Student: The target is Carrier domain-containing protein: MTTSTDLSHDRIKAVVVAALADVLDEPLADTGDDIRLFDDLNLDSTSVLGLLMNLEDSLRMEVDPDSLEQDHLATIGSLTEFVAATLRNG

The starting binder is a nanobody, numbered sequentially: EVQLVESGGGLVQPGGSLRLSCAASGFTFSKSSMSWVRQAPGKGLEWVADIIWGQNPTYYVDSVKGRFTISRDNAKKSLYLQMNSLRAEDTAVYYCARGVPVVRDVEDFDHRGQGTLVTVSS

Predicted structure:
């Protein structure tokens, strides 16, 4: 059984953080799971496509645009869990 | 076309060291996370280490922590595994792979090379 462990979560989160830092063109000062993408990191909604392309390329995954919901883009934690689920299914 | 070519394996005595190399081509190496996995004789694939792109944080399976060091050189499109204090149980074919594995899911390693054999024996 594949379980969500701290190590598995941390590795996927590190990739998410790398992709966010790349789109924002700066290192992230705080990477807690509760950090909000739009309100805390000032992610521009127009940058979401670039973020998704970065994740797809770096993780070699395909994101079904119909499966992506606003709740997935709320925080670093929620995006990390979405990516984890996508990798498991892909 | 993605290509990964491992090298640096060989026969070594317990307590010895080896440095594995992986030459990568056909993708944007600097924006790819990379992994080492290994397969002992008669066993399945085991994840060993990965290095995440960007700020290069590293992660290791518990059995190799403190003995192995993963590193990368983006200018040379190369991935490395420095293996110190080798033990008989480290005997395996070692593969480099593109991606970040979900723990124990070997199908997350869609691209890996032919491997390089490490034999740790008296």
């Amino acid at each position: 059984m594949t379980t969500s462990t701290d190590l598995s979560h941390d590795r996927i989160k590190a990739v998410v953080v790398a992709a966010l830092a790349d789109v924002l063109d700066e290192p992230l000062a705080d990477t807690g799971d509760d950090i909000r993408l739009f309100d805390d990191l000032n992610l521009d909604s127009t940058s979401v496509l670039g973020l998704l392309m970065n994740l797809e390329d770096s993780l070699r995954m395909e994101v079904d645009p119909d499966s992506l919901e606003q709740d997935h883009l709320a925080t670093i934690g929620s995006l990390t869990e979405f990516v984890a689920a996508t990798l498991r299914n892909g | 076309e993605v290509q990964l070519v491992e090298s640096g394996g060989g026969l070594v005595q317990p307590g010895g060291s080896l440095r594995l190399s992986c030459a990568a081509s056909g993708f944007t190496f600097s924006k790819s996370s990379m992994s080492w996995v290994r397969q002992a004789p008669g066993k399945g694939l085991e994840w060993v280490a990965d290095i995440i792109w960007g700020q290069n944080p590293t992660y290791y399976v518990d059995s190799v922590k403190g003995r192995f060091t993963i590193s990368r050189d983006n200018a040379k499109k190369s991935l490395y595994l420095q293996m110190n204090s080798l033990r008989a149980e480290d005997t395996a074919v070692y593969y480099c792979a593109r991606g970040v594995p979900v723990v124990r899911d070997v199908e997350d390693f869609d691209h890996r090379g032919q491997g390089t054999l490490v034999t740790v024996s008296s």

Nothing here has been made or tested; all structures and binding effects are predictions.

The first candidate puts histidine in place of binder Asp50, which forms a salt bridge with target Arg11. Is predicted binding tighter or looser?

Tutor: Looser, with no reliable pose. Histidine lacks the negative charge that probably holds that arginine.

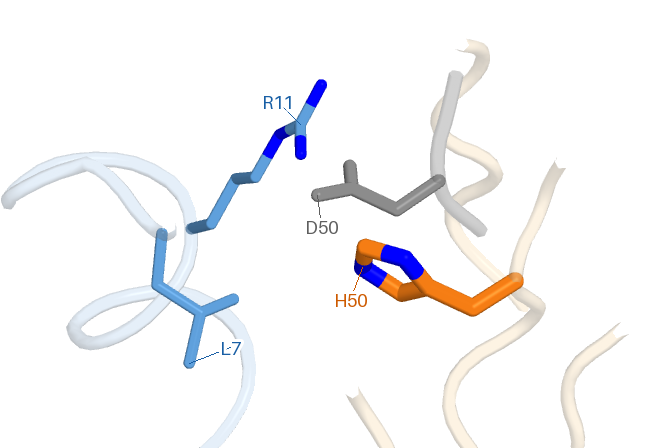
Histidine (orange) in place of Asp50 (gray), with target Leu7 and Arg11 (blue). These views use one predicted model apiece and draw its polar contacts as dashes; a bond that most other predictions lack is treated as absent in the text.

Student: Give a verdict on tryptophan in place of Ile52, which rests against target Ala14 and Val15, plus leucine in place of Val103, which has no steady contact.

Tutor: Looser, as modelled, and the pose is uncertain. Tryptophan may crowd the target helix, but neither substitution is isolated.

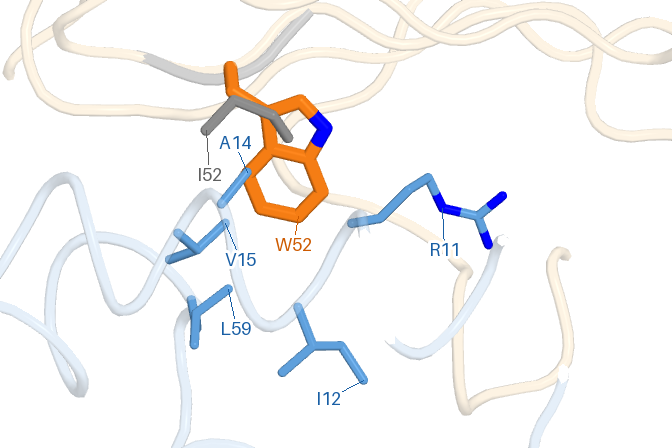
Tryptophan in place of Ile52, overlaid on the earlier pose by target Ala14 and Val15.

Student: In CDR2, Tyr59 lies against target Leu7, Asp10, Arg11 and Ala14. What's the verdict on phenylalanine in its place?

Tutor: Favorable: stronger predicted binding, making this the current lead. The ring keeps all those partners but Leu7, while binder Val102 gains target Ser8 and Ile12. Losing the hydroxyl may let the binder settle differently.

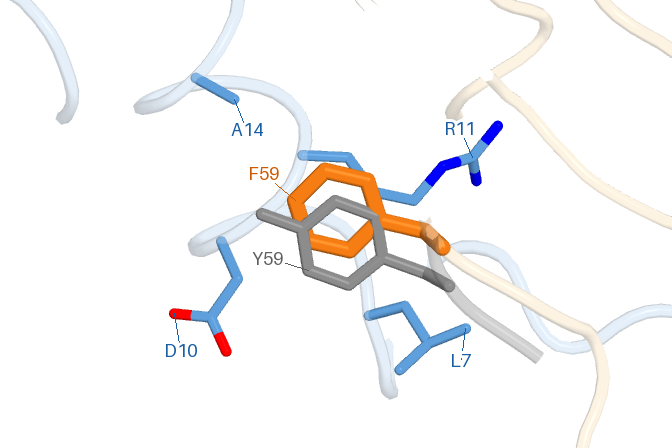
Phenylalanine in place of Tyr59, with target Leu7, Asp10, Arg11 and Ala14.

Student: Tighter or looser with methionine in place of Asp50, target Arg11's partner, and tyrosine in place of Trp53, which touches target Ala18 and Asp22?

Tutor: Far looser in the prediction, without a dependable pose. Losing the salt bridge is a plausible cause, though tyrosine could contribute.

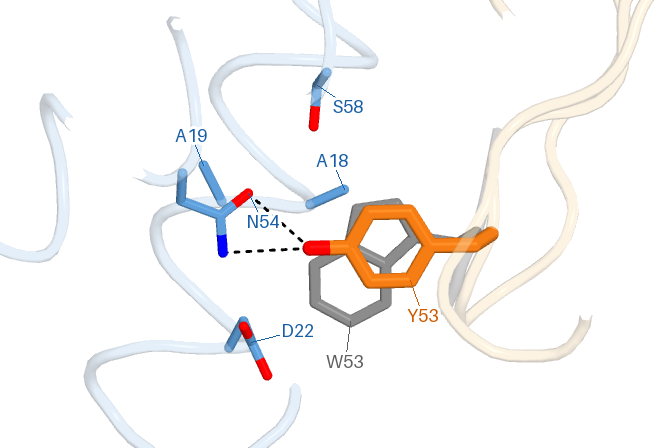
Tyrosine in place of Trp53, with target Ala18 and Asp22.

Student: In CDR3, Val103 now touches target Leu87. Your verdict on tyrosine in its place?

Tutor: Tighter, as computed, and it joins Phe59 in the current lead. Tyrosine contacts target Ser8, Ile12, Leu87 and Arg88, hydrogen bonding to the last. Its larger ring apparently spans helical surfaces that valine cannot.

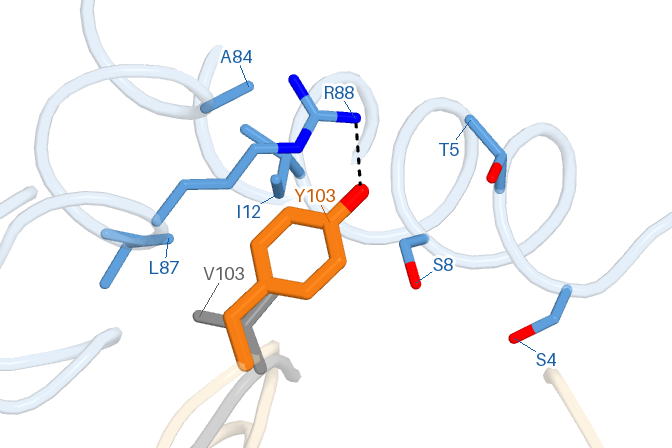
Tyrosine in place of Val103, with target Ser8, Ile12, Leu87 and Arg88.

Student: What's the verdict on glycine in place of that Tyr103, plus valine in place of Pro101, whose backbone hydrogen bonds to target Arg11?

Tutor: Unfavorable: much weaker predicted binding. Valine keeps the backbone bond, but glycine only grazes target Leu87. Binder Val102 also loses target Ser8, and binder Arg104 loses Leu87. The missing ring is the likelier cause, although removing proline may loosen the loop.

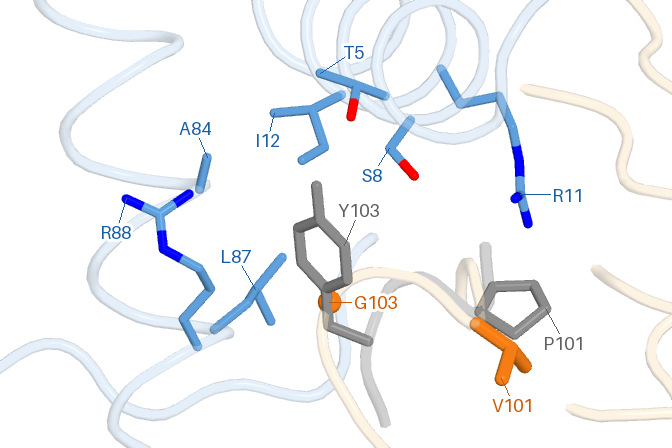
Glycine and valine in place of Tyr103 and Pro101, with target Arg11, Ile12 and Leu87.

Student: Binder Phe59 currently touches target Leu7, Asp10, Arg11 and Ala14. Tighter or looser with tyrosine back in its place?

Tutor: Far looser, by prediction. The ring keeps only Asp10 and Arg11, and binder Val100 loses its backbone bond to target Ser58 and its contact with target Leu59. The hydroxyl may shift how this version sits.

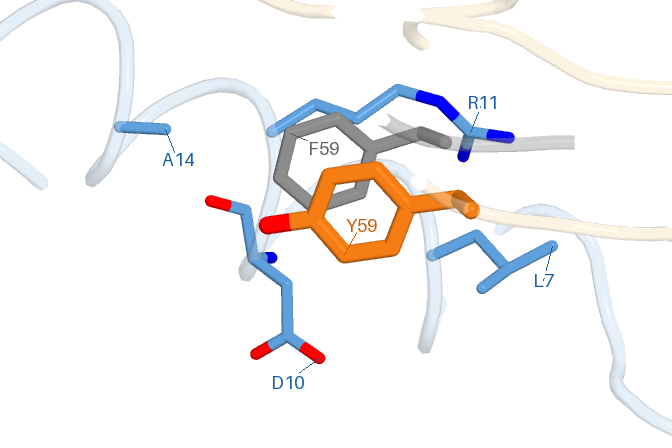
Tyrosine in place of Phe59, with target Leu7, Asp10, Arg11 and Ala14.

Student: Give a verdict on that same substitution together with lysine in place of Trp53, which lies against target Ala18 and Asp22.

Tutor: Tighter in the model, so both enter the current lead. Lysine keeps Ala18, forms a salt bridge with Asp22 and hydrogen bonds to target Asn54, while binder Tyr59 holds all of phenylalanine's contacts. Only lysine separates this from the previous candidate, so it earns the credit, probably for complementing those polar side chains.

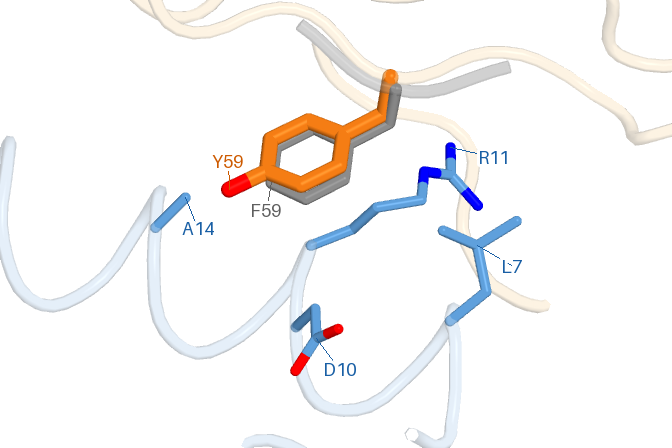
Tyrosine in place of Phe59 in the Lys53 candidate, with target Leu7, Asp10, Arg11 and Ala14.

Student: Binder Arg104 hydrogen bonds to the backbone of target Leu59 and Arg60, and leans on Arg60. What's the verdict on serine in its place?

Tutor: Unfavorable: weaker predicted binding. Serine finds no lasting contact, perhaps being too short, and binder Tyr59 loses target Leu7.

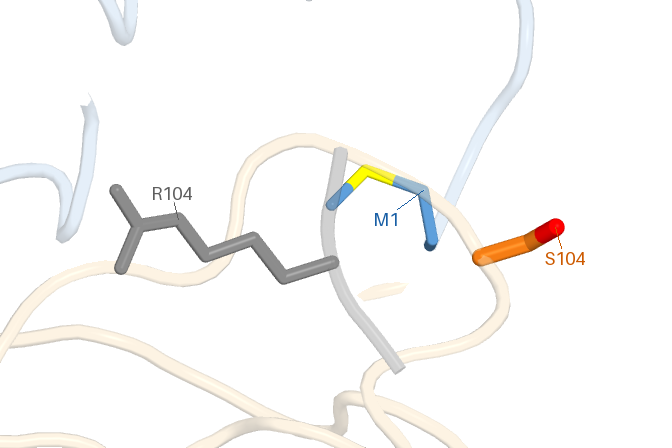
Serine in place of Arg104, with target Met1 and the old binder overlaid on the new pose.

Student: Tighter or looser with aspartate in place of that same Arg104?

Tutor: Neither, really, as computed, so the current lead stays. Aspartate also lacks steady contacts, so losing arginine's bonds cannot alone explain serine's result.

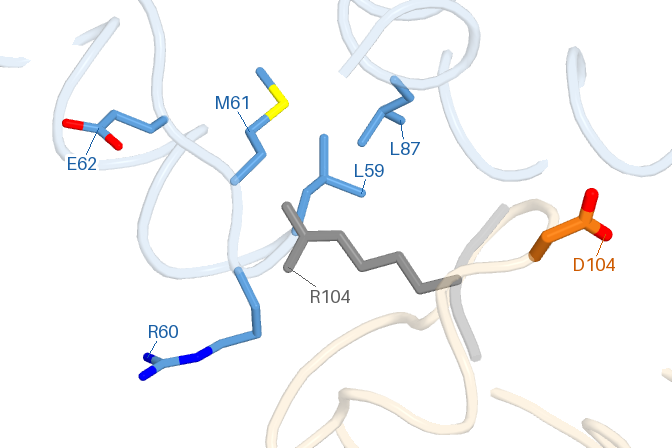
Aspartate in place of Arg104, with target Leu59 and Arg60.

Student: Binder Lys53 meets target Ala18, Asp22 and Asn54; binder Tyr103 meets target Ser8, Ile12, Leu87 and Arg88. Your verdict on tryptophan and threonine in their respective places?

Tutor: Far looser, the prediction says. Tryptophan touches target Ala18, Ala19, Asp22 and Ser58 without lysine's polar bonds, and threonine has no stable partner. Binder Tyr59 loses target Leu7 and Ala14, and binder Val100 loses target Val15. Both substitutions plausibly hurt.

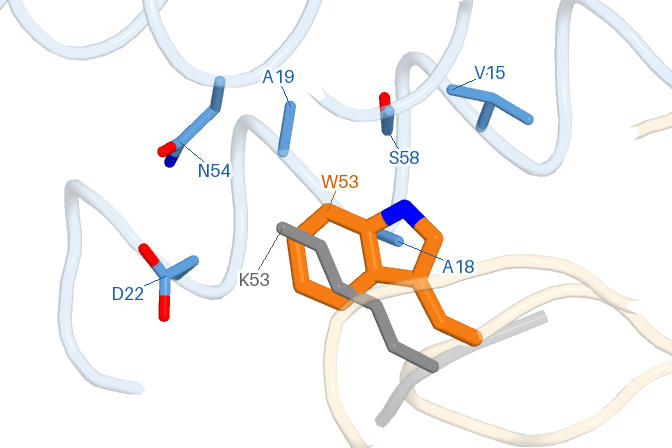
Tryptophan in place of Lys53, with target Ala18, Asp22 and Asn54.

Student: What's the verdict on leucine alone in place of Asp50, which pairs with target Arg11?

Tutor: Unfavorable: much weaker expected binding, and no trustworthy pose. Leucine is similar in size but nonpolar, suggesting that the charge matters.

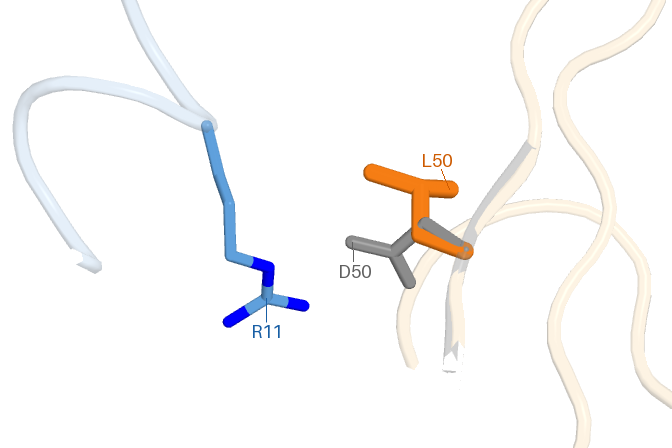
Leucine in place of Asp50, overlaid on the earlier pose by target Arg11.

Student: Tighter or looser with serine in place of Asp110, which only brushes target Arg60?

Tutor: Looser, as modelled. Serine brushes it too, so the contacts don't explain the result.

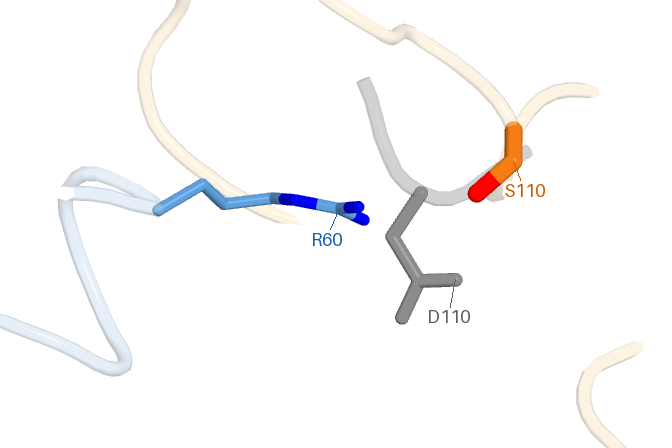
Serine in place of Asp110, with target Arg60.

Student: Give a verdict on glutamine in place of Arg98, whose positive charge sits near that of target Arg60.

Tutor: About the same predicted binding, so arginine stays. Glutamine nestles against Arg60 and forms hydrogen bonds, one involving backbone. These may merely replace bonds to water.

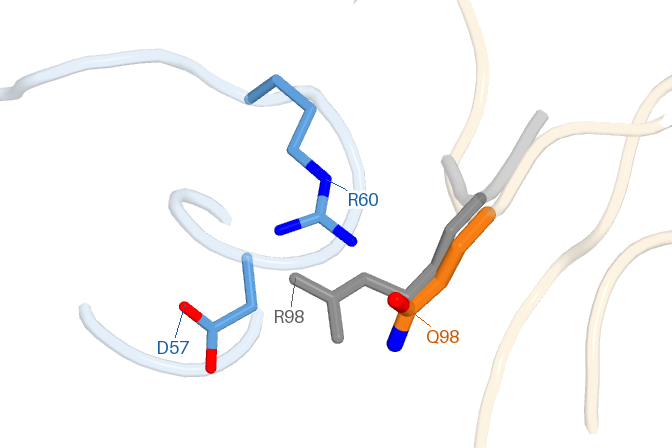
Glutamine in place of Arg98, with target Asp57 and Arg60.

Student: What's the verdict on aspartate in place of Arg104, which holds target Leu59 and Arg60, plus glutamate in place of Asp108, which grazes Arg60?

Tutor: Indifferent: no real predicted change. Aspartate just brushes target Met1 and glutamate just brushes Arg60, again suggesting that arginine's bonds are dispensable.

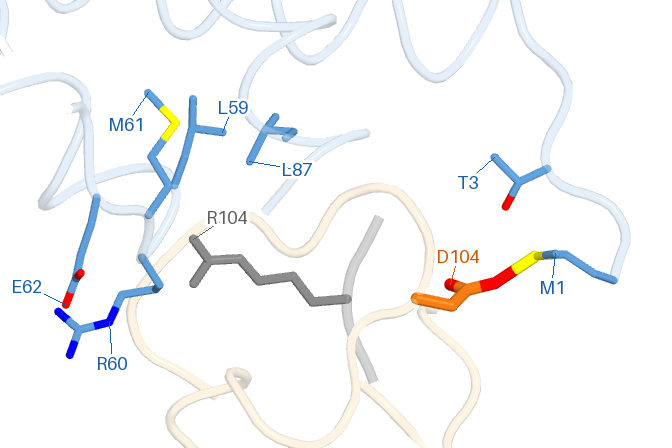
Aspartate in place of Arg104, with target Met1, Leu59 and Arg60.

Student: Tighter or looser with only glutamate in place of Asp108?

Tutor: Neither, by prediction, and the current lead stands. Glutamate has no steady contact; keeping the charge at the interface's edge probably changes little.

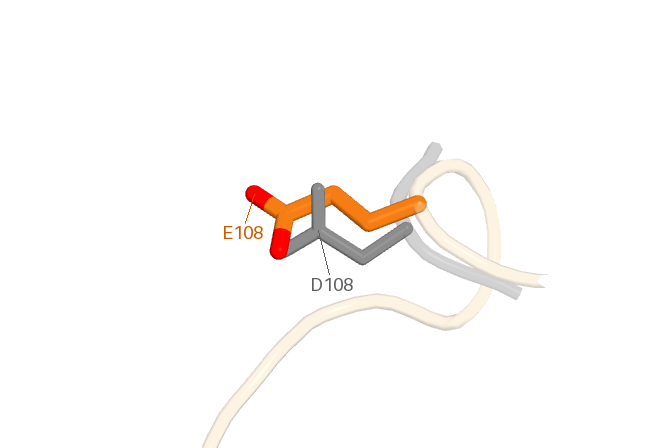
Glutamate in place of Asp108, with no target residue near enough to draw.

Student: Your verdict on proline in place of Asp50, target Arg11's partner, with isoleucine in place of Tyr103, which spans target Ser8, Ile12, Leu87 and Arg88?

Tutor: Far looser, as computed, with no convincing pose. Both the charge and the ring are gone, and proline may distort the backbone, but their shares can't be separated.

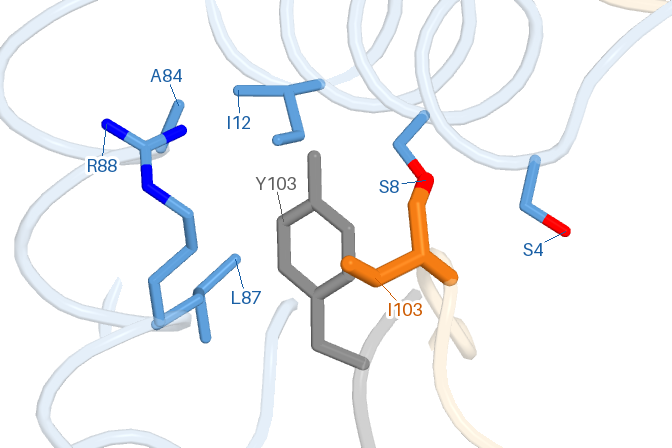
Isoleucine in place of Tyr103, with target Ser8, Ile12, Leu87 and Arg88.

Student: What's the verdict on arginine in place of Lys53, which meets target Ala18, Asp22 and Asn54?

Tutor: Unfavorable: weaker predicted binding. The salt bridge and hydrogen bond survive, but arginine rests against Asp22 instead of Ala18. Shape apparently matters alongside charge.

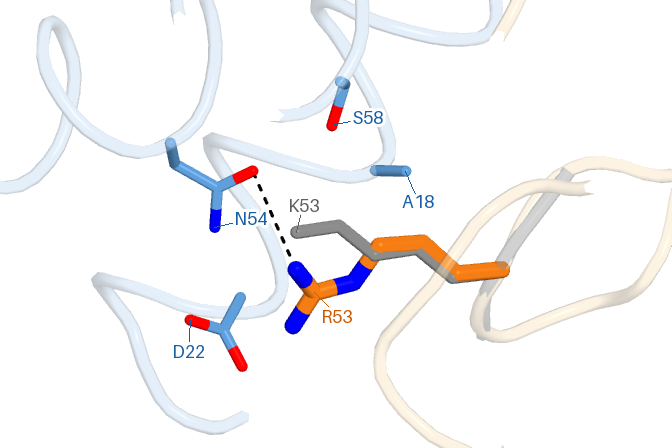
Arginine in place of Lys53, with target Ala18, Asp22 and Asn54.

Student: Tighter or looser with leucine in place of Val102, which sits against target Ser8, Arg11 and Ile12?

Tutor: Looser, in the model. Leucine keeps Ile12 but trades the others for target Leu59 and Leu87, perhaps being too long to tuck against the helix.

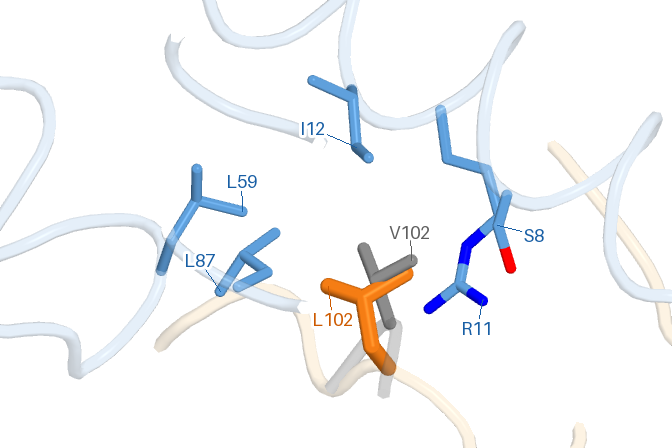
Leucine in place of Val102, with target Ser8, Arg11, Ile12, Leu59 and Leu87.

Student: Which candidate ranks highest overall?

Tutor: The one with lysine in place of Trp53 and tyrosine in place of Val103. Its interface is confidently modelled, and its predicted binding is far better than the start's: EVQLVESGGGLVQPGGSLRLSCAASGFTFSKSSMSWVRQAPGKGLEWVADIIKGQNPTYYVDSVKGRFTISRDNAKKSLYLQMNSLRAEDTAVYYCARGVPVYRDVEDFDHRGQGTLVTVSS

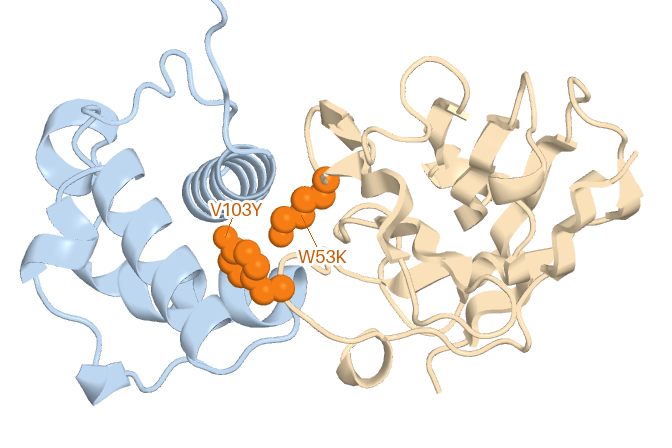
The whole complex, target pale blue and binder pale orange, with binder Lys53 and Tyr103 as orange spheres.

Student: What does this target want from a binder?

Tutor: The predictions favor matched charges: binder Asp50 facing target Arg11, and Lys53 joining binder Lys31 at target Asp22. They also favor tyrosine at 103, reaching target Ile12 and Leu87, beside a compact valine at 102. Binder Trp47, Ile52, Val100 and an aromatic ring at 59 supply further packing. Phenylalanine is preferred at 59 alongside Trp53, but is untried with Lys53.

They argue against removing the charge at 50 or 110, arginine at 53, leucine at 102, serine at 104 and, probably, losing the ring at 103. Extra hydrogen bonds around target Arg60 bring no clear predicted gain.